An arginine projecting from a beta strand, with other basic residues close by, marked the binding site on the target, a lipid/polyisoprenoid-binding YceI-like domain-containing protein from Sphingomonas. The binder was a 66-residue miniprotein. All structures and effects on binding reported here came from computation, not experiment.

Target sequence: MRGTLLVICGLAIVAINGTAQAQAKDFRCRAGAGRSEAVTLGKVAARGRIAGDISVSSMSMHVKYATFGGANFAAADGSWTARLDVIGSARSQRNLLLARLRVLRSGKEQTYSLGDLGIGVTVPFSLTVADGKVTATLGKKTAEADIPVAPSTAKIACSTGEVTFADVELTQ

Starting binder sequence: MEMKEYTLELDGKEFKIKYPADYDEDFVDALFELAIYDNPELFKKSNIYEVIIKEDGEVLIFPADD

The predicted pose of the binder on its target:
């Protein structure tokens, strides 16, 4: 059992907190009409995964702003953004949001339906960039699109309502 | 009233969306996608659509490919 004491027994293990893997985060996102709140989770060089649980507890009534919540990667060079979100309006008087993967590149938006999310329902989600693709999962629904390989920044955000993100991790 | 437009692709189909200029685009998306959700038969008829969003929030969707 050689070397077993070096990392764990050494107080260099305390330096693990300086090199620790991303920890799961909870974020109760609360934003007024037309405003957004966000948390930057970090940067990735080429591959990354945001995963956790999402729920929407309320949508704020507004005549021209929607409630949304979700996660995104944005390329550092500005060439693309890929977003997994749920979007809805209290004005519809429906207690649901519609889920989608949205990819913006070259001035064009491609959107892929991922079903719906009921108010107060918690579902697992993930958004992964790898190997020139972005893959989004919400519950049991999955969508995929092509993106250029690039360094990118990972965020979670909401607008015009209350959105809870639980156990959110960014992994590479 | 001043209108704006944009084009988006949803599930491989093209939508040209005309909307009031003072609407936020996420709100336009929410109205538009709910209209599609409520009218799945329209989604089967064409590959190109025109969409008009009125100031009262009514959404009109027309097949546009000839």
């Amino acid at each position: 059992m050689r070397g077993t004491l070096l990392v764990i027994c050494g107080l260099a293990i305390v330096a693990i907190n300086g090199t620790a893997q991303a920890q799961a985060k909870d974020f109760r996102c609360r934003a007024g009409a037309g405003r957004s709140e966000a948390v930057t989770l970090g940067k990735v060089a080429a591959r990354g995964r945001i995963a956790g649980d999402i729920s929407v507890s309320s949508m704020s009534m507004h005549v021209k702003y929607a409630t949304f919540g979700g996660a995104n990667f944005a390329a550092a060079d500005g060439s693309w953004t890929a977003r997994l979100d749920v979007i809805g309006s209290a004005r519809s008087q429906r207690n649901l949001l519609l889920a989608r993967l949205r990819v913006l590149r070259s001035g064009k938006e491609q959107t892929y339906s991922l079903g719906d999310l009921g108010i107060g329902v918690t579902v697992p989600f993930s958004l992964t960039v790898a190997d020139g693709k972005v893959t989004a999962t919400l519950g049991k629904k999955t969508a995929e699109a092509d993106i250029p390989v690039a360094p990118s920044t990972a965020k979670i955000a909401c607008s015009t309502g209350e959105v809870t993100f639980a156990d959110v991790e960014l992994t590479q | 009233m001043e209108m704006k437009e944009y084009t988006l692709e949803l599930d491989g189909k093209e939508f040209k969306i005309k909307y009031p200029a003072d609407y936020d685009e996420d709100f336009v998306d929410a109205l538009f996608e709910l209209a599609i959700y409520d009218n799945p038969e329209l989604f089967k008829k064409s590959n190109i659509y025109e969409v008009i969003i009125k100031e009262d929030g009514e959404v009109l969707i027309f097949p546009a490919d000839d």

That arginine, target R100, formed salt bridges with D29 and E33 of the binder's first helix. The same helix ran across target I87, G88 and L98, while the binder's first strand paired with target E109 and T111. Below, mutations always refer to the binder, and residues numbered 62 or higher belong to the target. Each variant was made from the best design so far and compared with it.

With A30Y, predicted binding was stronger. The alanine, in the helix, had touched only target I87 and G88. Tyrosine also reached S89, S92 and L98, and hydrogen-bonded to S92 and the L96 backbone. Its ring probably filled vacant space over the small G88 while its hydroxyl found polar partners. This variant became the best design so far.

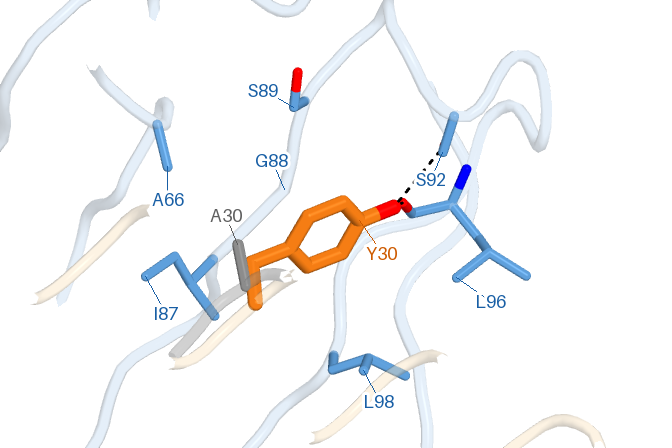
A30Y near target G88, S92, L96 and L98, with the old side chain gray, the new one orange and target residues blue. Only one of the repeated predictions is pictured each time, with dashes for its possible hydrogen bonds; only those that persist from model to model count as bonds in the text.

D24R, in the loop before the helix, was strongly disfavored by the calculation. Arginine kept the aspartate's backbone hydrogen bonding with target K64 and its contact with Y65, but the D26–R102 and D29–R100 salt bridges disappeared. A positive charge near this basic surface may have unsettled the start of the helix.

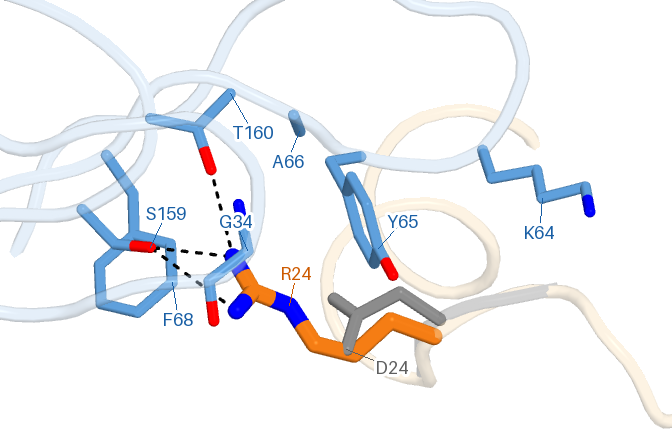
D24R with target K64, Y65, A66 and F68.

Y30A with L34H was predicted to destabilize the complex. Restoring alanine removed the tyrosine's hydrogen bonds and wider packing. One helical turn away, histidine gave up leucine's contact with target R94 but reached G88, S92 and the S89 backbone. It apparently occupied part of the vacated space without making up for the tyrosine.

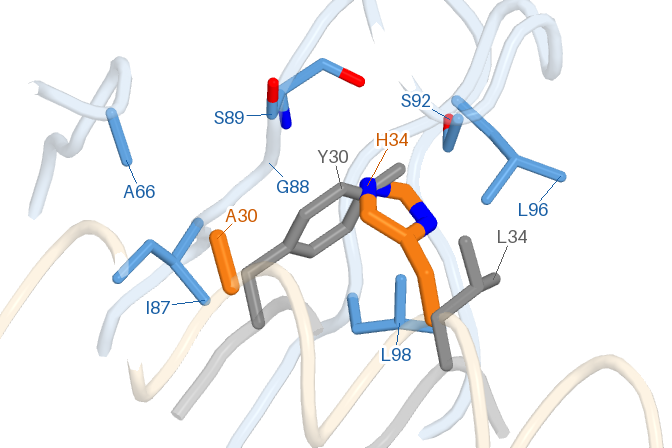
Y30A and L34H with target G88, S89, S92 and L98.

Predicted binding was much weaker for E33K with D56G. Lysine replaced the salt bridge to target R100 with a positive charge close to R100 and R102. Loop position 56 had no persistent target contact as aspartate or glycine. Repulsion was therefore the likelier cause, although an effect of glycine on the fold could not be excluded.

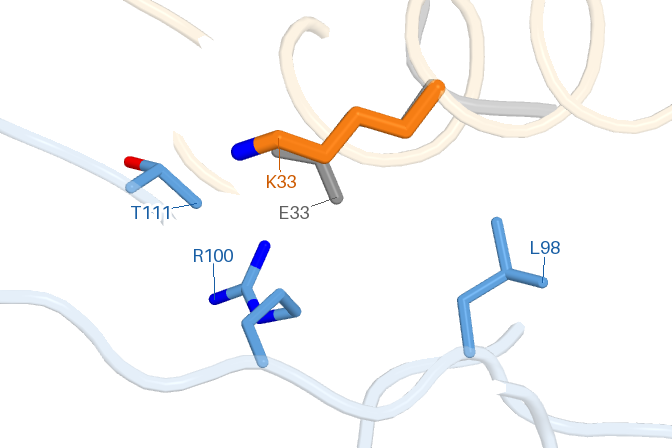
E33K with target L98, R100 and T111.

D29N left predicted binding essentially unchanged and was not kept. The aspartate had formed salt bridges with target R100 and R102 but also lay near the acidic E109, whereas asparagine only grazed these residues. Lost attraction and relieved repulsion may have roughly cancelled.

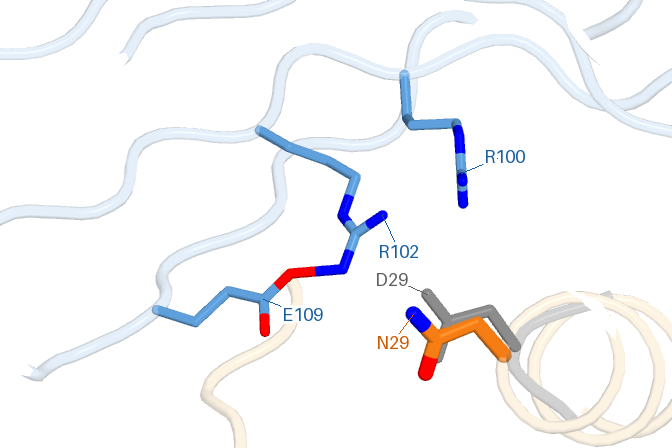
D29N with target R100, R102 and E109.

The predicted effect of F27L with L34E was neutral, and the pair was set aside. Leucine at helix position 27 kept phenylalanine's contacts with target K64, Y65 and A66 but lost V63 and S89. Glutamate at 34 exchanged contact with L98 for a salt bridge to R94. Either both mutations were mild or their effects offset each other.

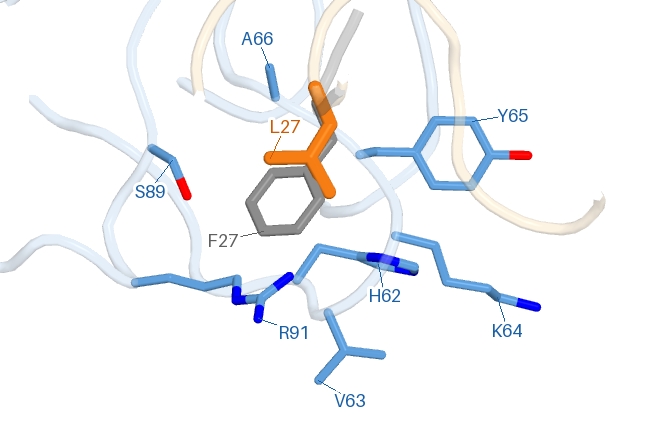
F27L beside target residues H62 to A66, S89 and R91.

F27N was expected to hurt binding. Asparagine hydrogen-bonded to the backbone of target V63 and K64, but unlike phenylalanine it did not reach S89, and the D29–R100 salt bridge was lost. The short amide may have covered too little surface to replace the ring.

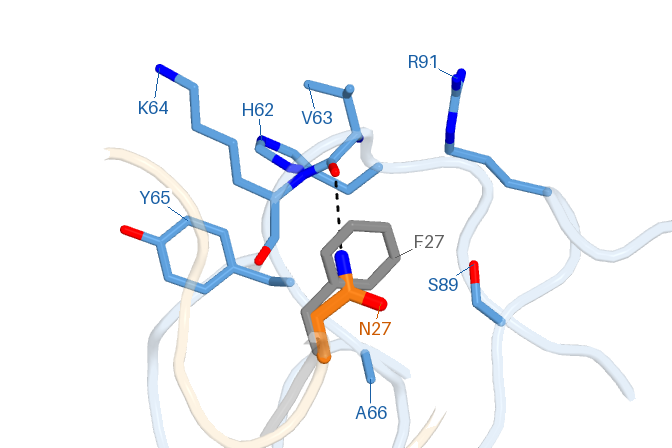
F27N with target V63, K64, Y65, A66 and S89.

Y30A with L34K had a large negative predicted effect. Of the tyrosine's partners, alanine retained only target G88, and lysine moved from leucine's place against R94 and L98 to S92 and Q93. The drop exceeded that for Y30A with L34H, suggesting that lysine suited position 34 less well, perhaps because R94 and other basic residues were nearby.

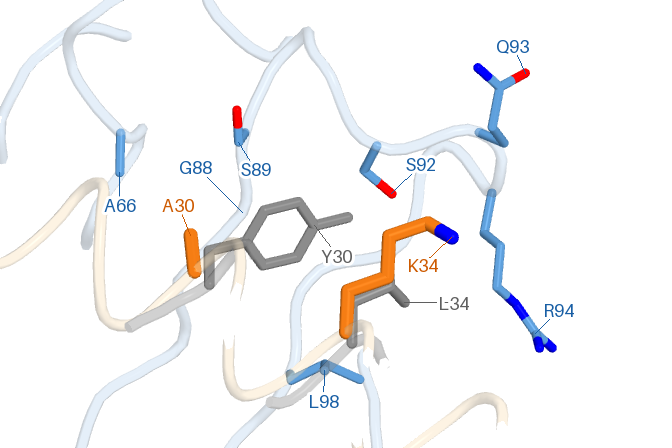
Y30A and L34K with target G88, S92, Q93, R94 and L98.

E9A, in the binder's first strand, made no appreciable difference to predicted binding and was not retained. Alanine preserved the backbone hydrogen bonds with target E109 and T111 and the contact with Q110. This position appeared to work mainly through its main chain.

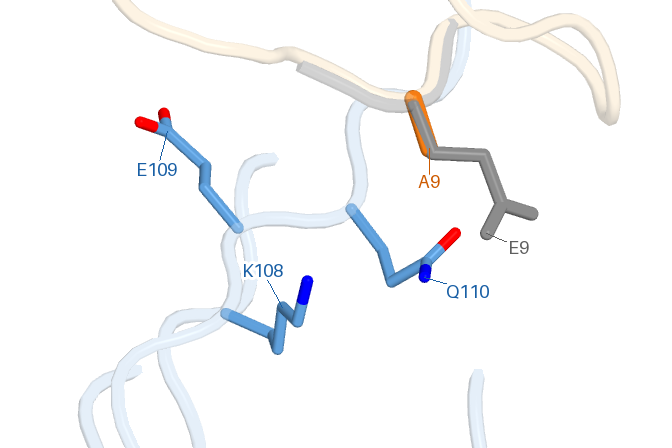
E9A with target K108, E109 and Q110.

Y23H with Y37F was disfavored by the calculation. Loop residue 23 had only marginal target contact before and after. In the helix, phenylalanine still lay against target L96 and L98 but, lacking a hydroxyl, lost the hydrogen bond to D116. That loss was a plausible cause, though it was not separated from Y23H.

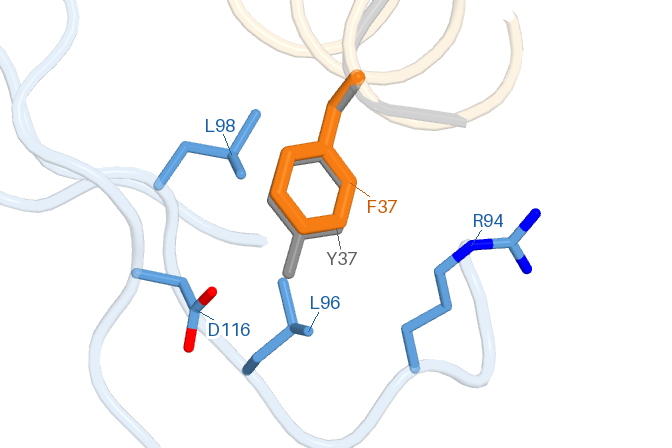
Y37F with target R94, L96, L98 and D116.

D11G was predicted to destabilize the complex greatly. In the loop after the first strand, the aspartate had continued the backbone pairing with target T111 and hydrogen-bonded to the side chain and backbone of S113. Glycine held none of these contacts, which suggested that the side chain also kept the main chain in place.

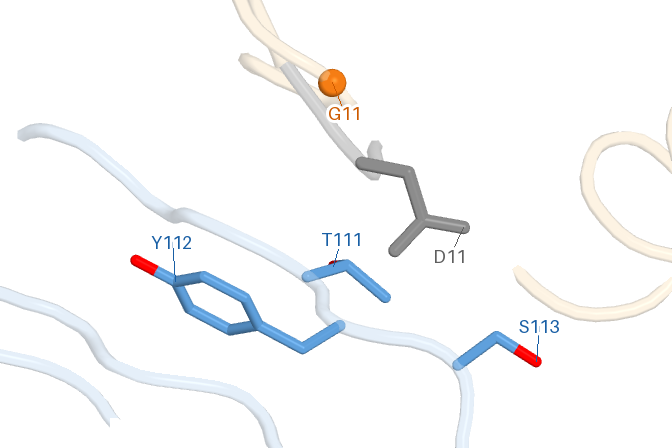
D11G with target T111, Y112 and S113.

Predicted binding was about the same with D24S, which was not adopted. Serine kept the backbone pairing with target K64 and the contact with Y65, and added a hydrogen bond to the K64 backbone. A negative charge thus seemed unnecessary here, and the D24R penalty more likely reflected arginine's charge or size.

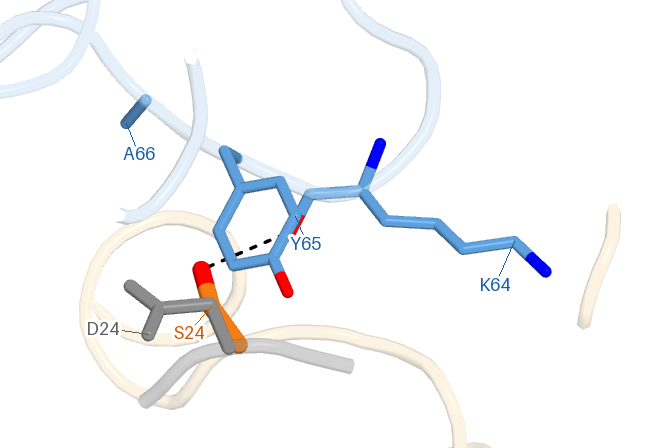
D24S with target K64, Y65 and A66.

D11M made predicted binding much weaker. Methionine only brushed target T111 and lost all of the aspartate's hydrogen bonds, including those to S113. Together with D11G, this pointed to a need for a short hydrogen-bonding side chain that nonpolar bulk could not meet.

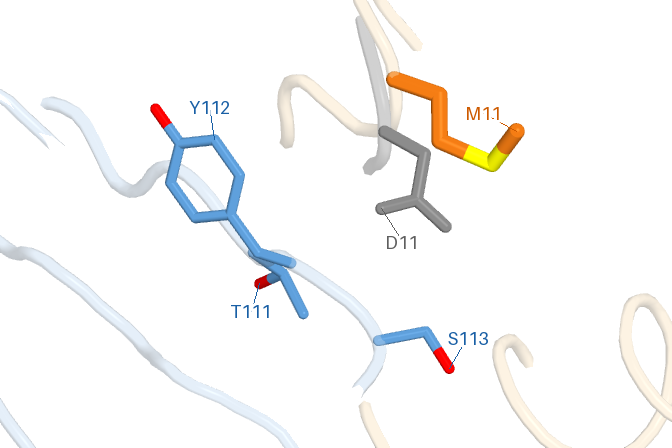
D11M with target T111, Y112 and S113.

The predicted effect of E9L with Y37N was negative. Leucine kept the contacts with target Q110 and T111 but lost the backbone pairing with E109. Asparagine fell out of contact with L96, L98 and D116. Since position 9 had tolerated alanine, loss of the tyrosine was the more probable cause, although leucine may have contributed.

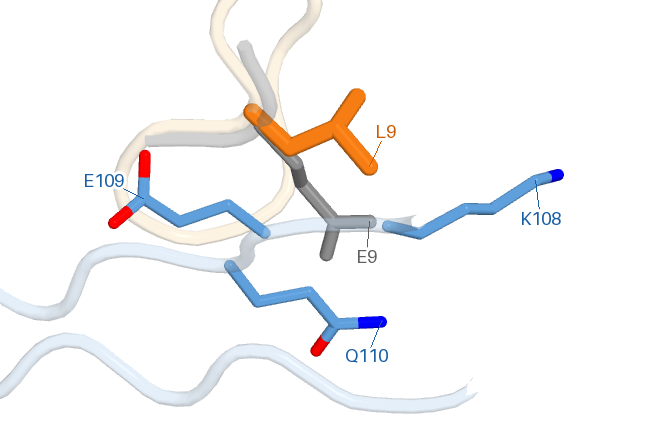
E9L with target K108, E109 and Q110.

D26E with Y30K was heavily disfavored, and the calculation could not place the binder reliably, so new contacts could not be assigned. Previously, D26 had formed salt bridges with target R83 and R102 and touched F68 and I87. Trading the well-seated tyrosine for a positive charge on a basic surface probably did harm, but the role of the longer acid at 26 remained unresolved.

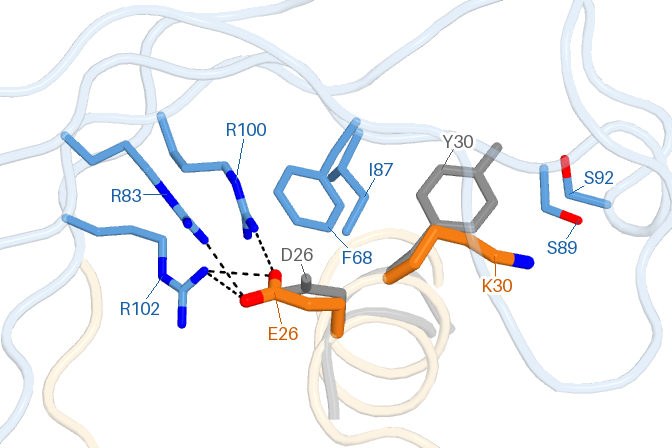
Y30K and D26E with target F68, R83, I87, S92, R100 and R102.

D29M was expected to hurt binding. Methionine gave up the salt bridges to target R100 and R102 and made only glancing contact with R100, E109 and T111. Because asparagine had been tolerated, lost charge alone did not explain the result. This charged spot may have preferred a small polar residue.

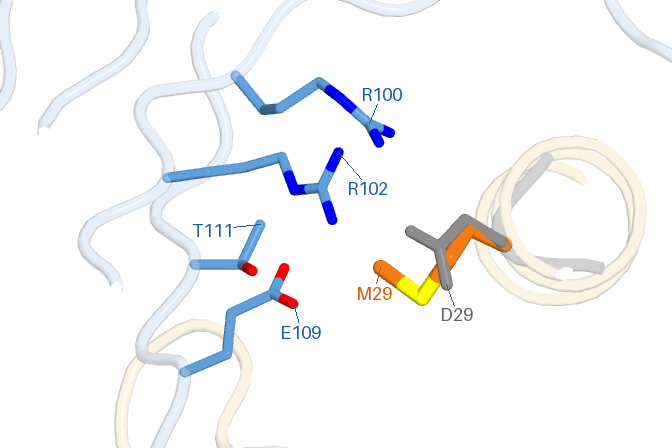
D29M with target R100, R102, E109 and T111.

E33W led to far weaker predicted binding. Tryptophan replaced the salt bridge to target R100 with packing against R100, T111 and S113. Meanwhile, binder L10 lost contact with T111, and D11 lost its hydrogen bonds to the T111 and S113 backbone. The large ring appeared to crowd out the end of the strand pairing.

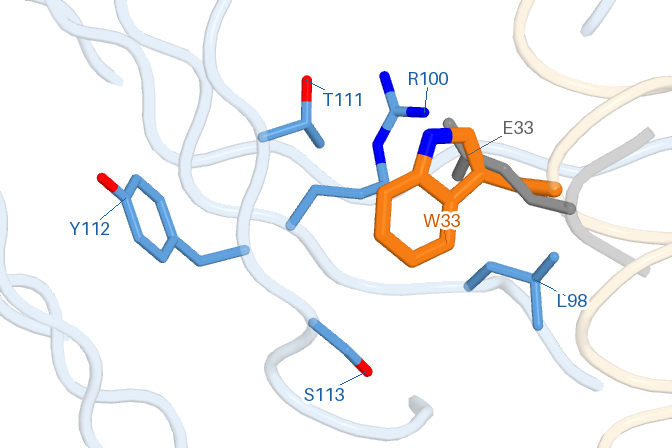
E33W with target L98, R100, T111 and S113.

F27Q with E33M was predicted to stabilize the complex. Glutamine kept the ring's contacts with target K64, Y65 and A66 and hydrogen-bonded to S89 and the backbone of H62 and V63, reaching farther than asparagine had. Methionine gave up the R100 salt bridge and lay against L98 and R100, apparently slim enough to avoid the crowding seen with tryptophan. Binder D26 gained a salt bridge to R100, while D29 lost its bridge to R102. Neither mutation was tested alone, so neither could be credited individually. The pair was carried forward in the best design so far.

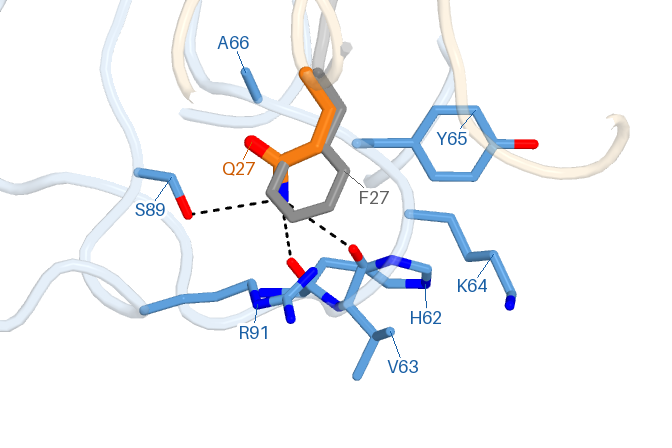
F27Q beside target residues H62 to A66 and S89.

Y6R was favored by the calculation and was kept. The tyrosine, in the first strand, had made no lasting target contact, whereas arginine formed a salt bridge with target E109. It also lay near R102, and the D26–R102 salt bridge was lost, but pairing with E109 seemed to outweigh these costs.

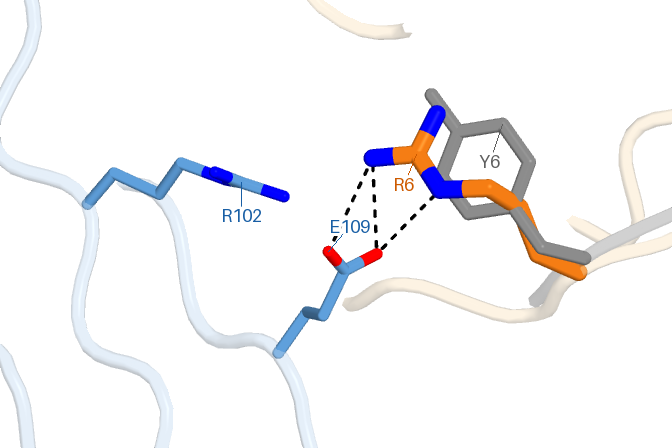
Y6R with target R102 and E109.

This last variant was the best design overall. It carried Y6R, F27Q, A30Y and E33M, its interface was modelled with confidence, and its predicted binding was much stronger than that of the starting design.

Final binder sequence: MEMKERTLELDGKEFKIKYPADYDEDQVDYLFMLAIYDNPELFKKSNIYEVIIKEDGEVLIFPADD

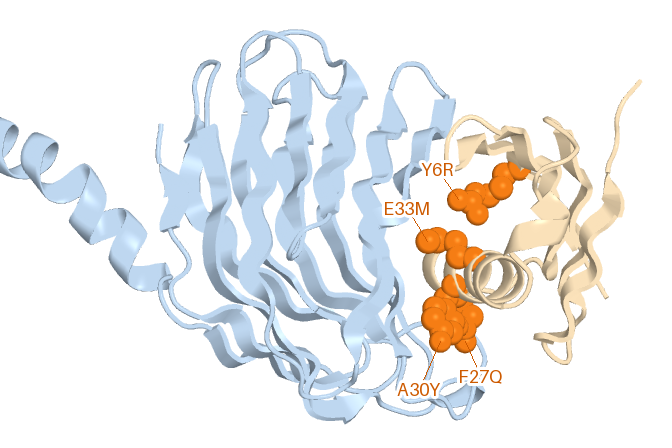
The final complex, with the target pale blue, the binder pale orange and side chains that differ from the start shown as orange spheres.

Overall, the predictions favored a binder that combined strand pairing with a closely fitted helix. Binder positions 9 to 11 needed to pair with target E109 and T111, with little demand on the side chain at 9 but an aspartate at 11 to grip S113. In the helix, tyrosine at 30 covered G88 and bonded to S92 and the L96 backbone. Tyrosine at 37, against L96, L98 and D116, also appeared worth keeping, although it was changed only in paired mutations. A long polar amide at 27 and a slender nonpolar chain at 33 were favored together, and leucine at 34 added contact with L98.

The calculation also favored matching charge locally. Binder acids at 25, 26, 29 and 38 faced target R102, R83, R100 and R94 in the final model, though not every salt bridge mattered, and arginine helped at 6, where it could reach E109. The predictions argued against glycine or methionine at 11, asparagine at 27, methionine at 29, a bulky ring at 33 and loss of the tyrosine at 30. They also argued against a positive charge at 24 and, on the evidence of paired mutations, at 30, 33 and 34, where the helix faced the target's arginines.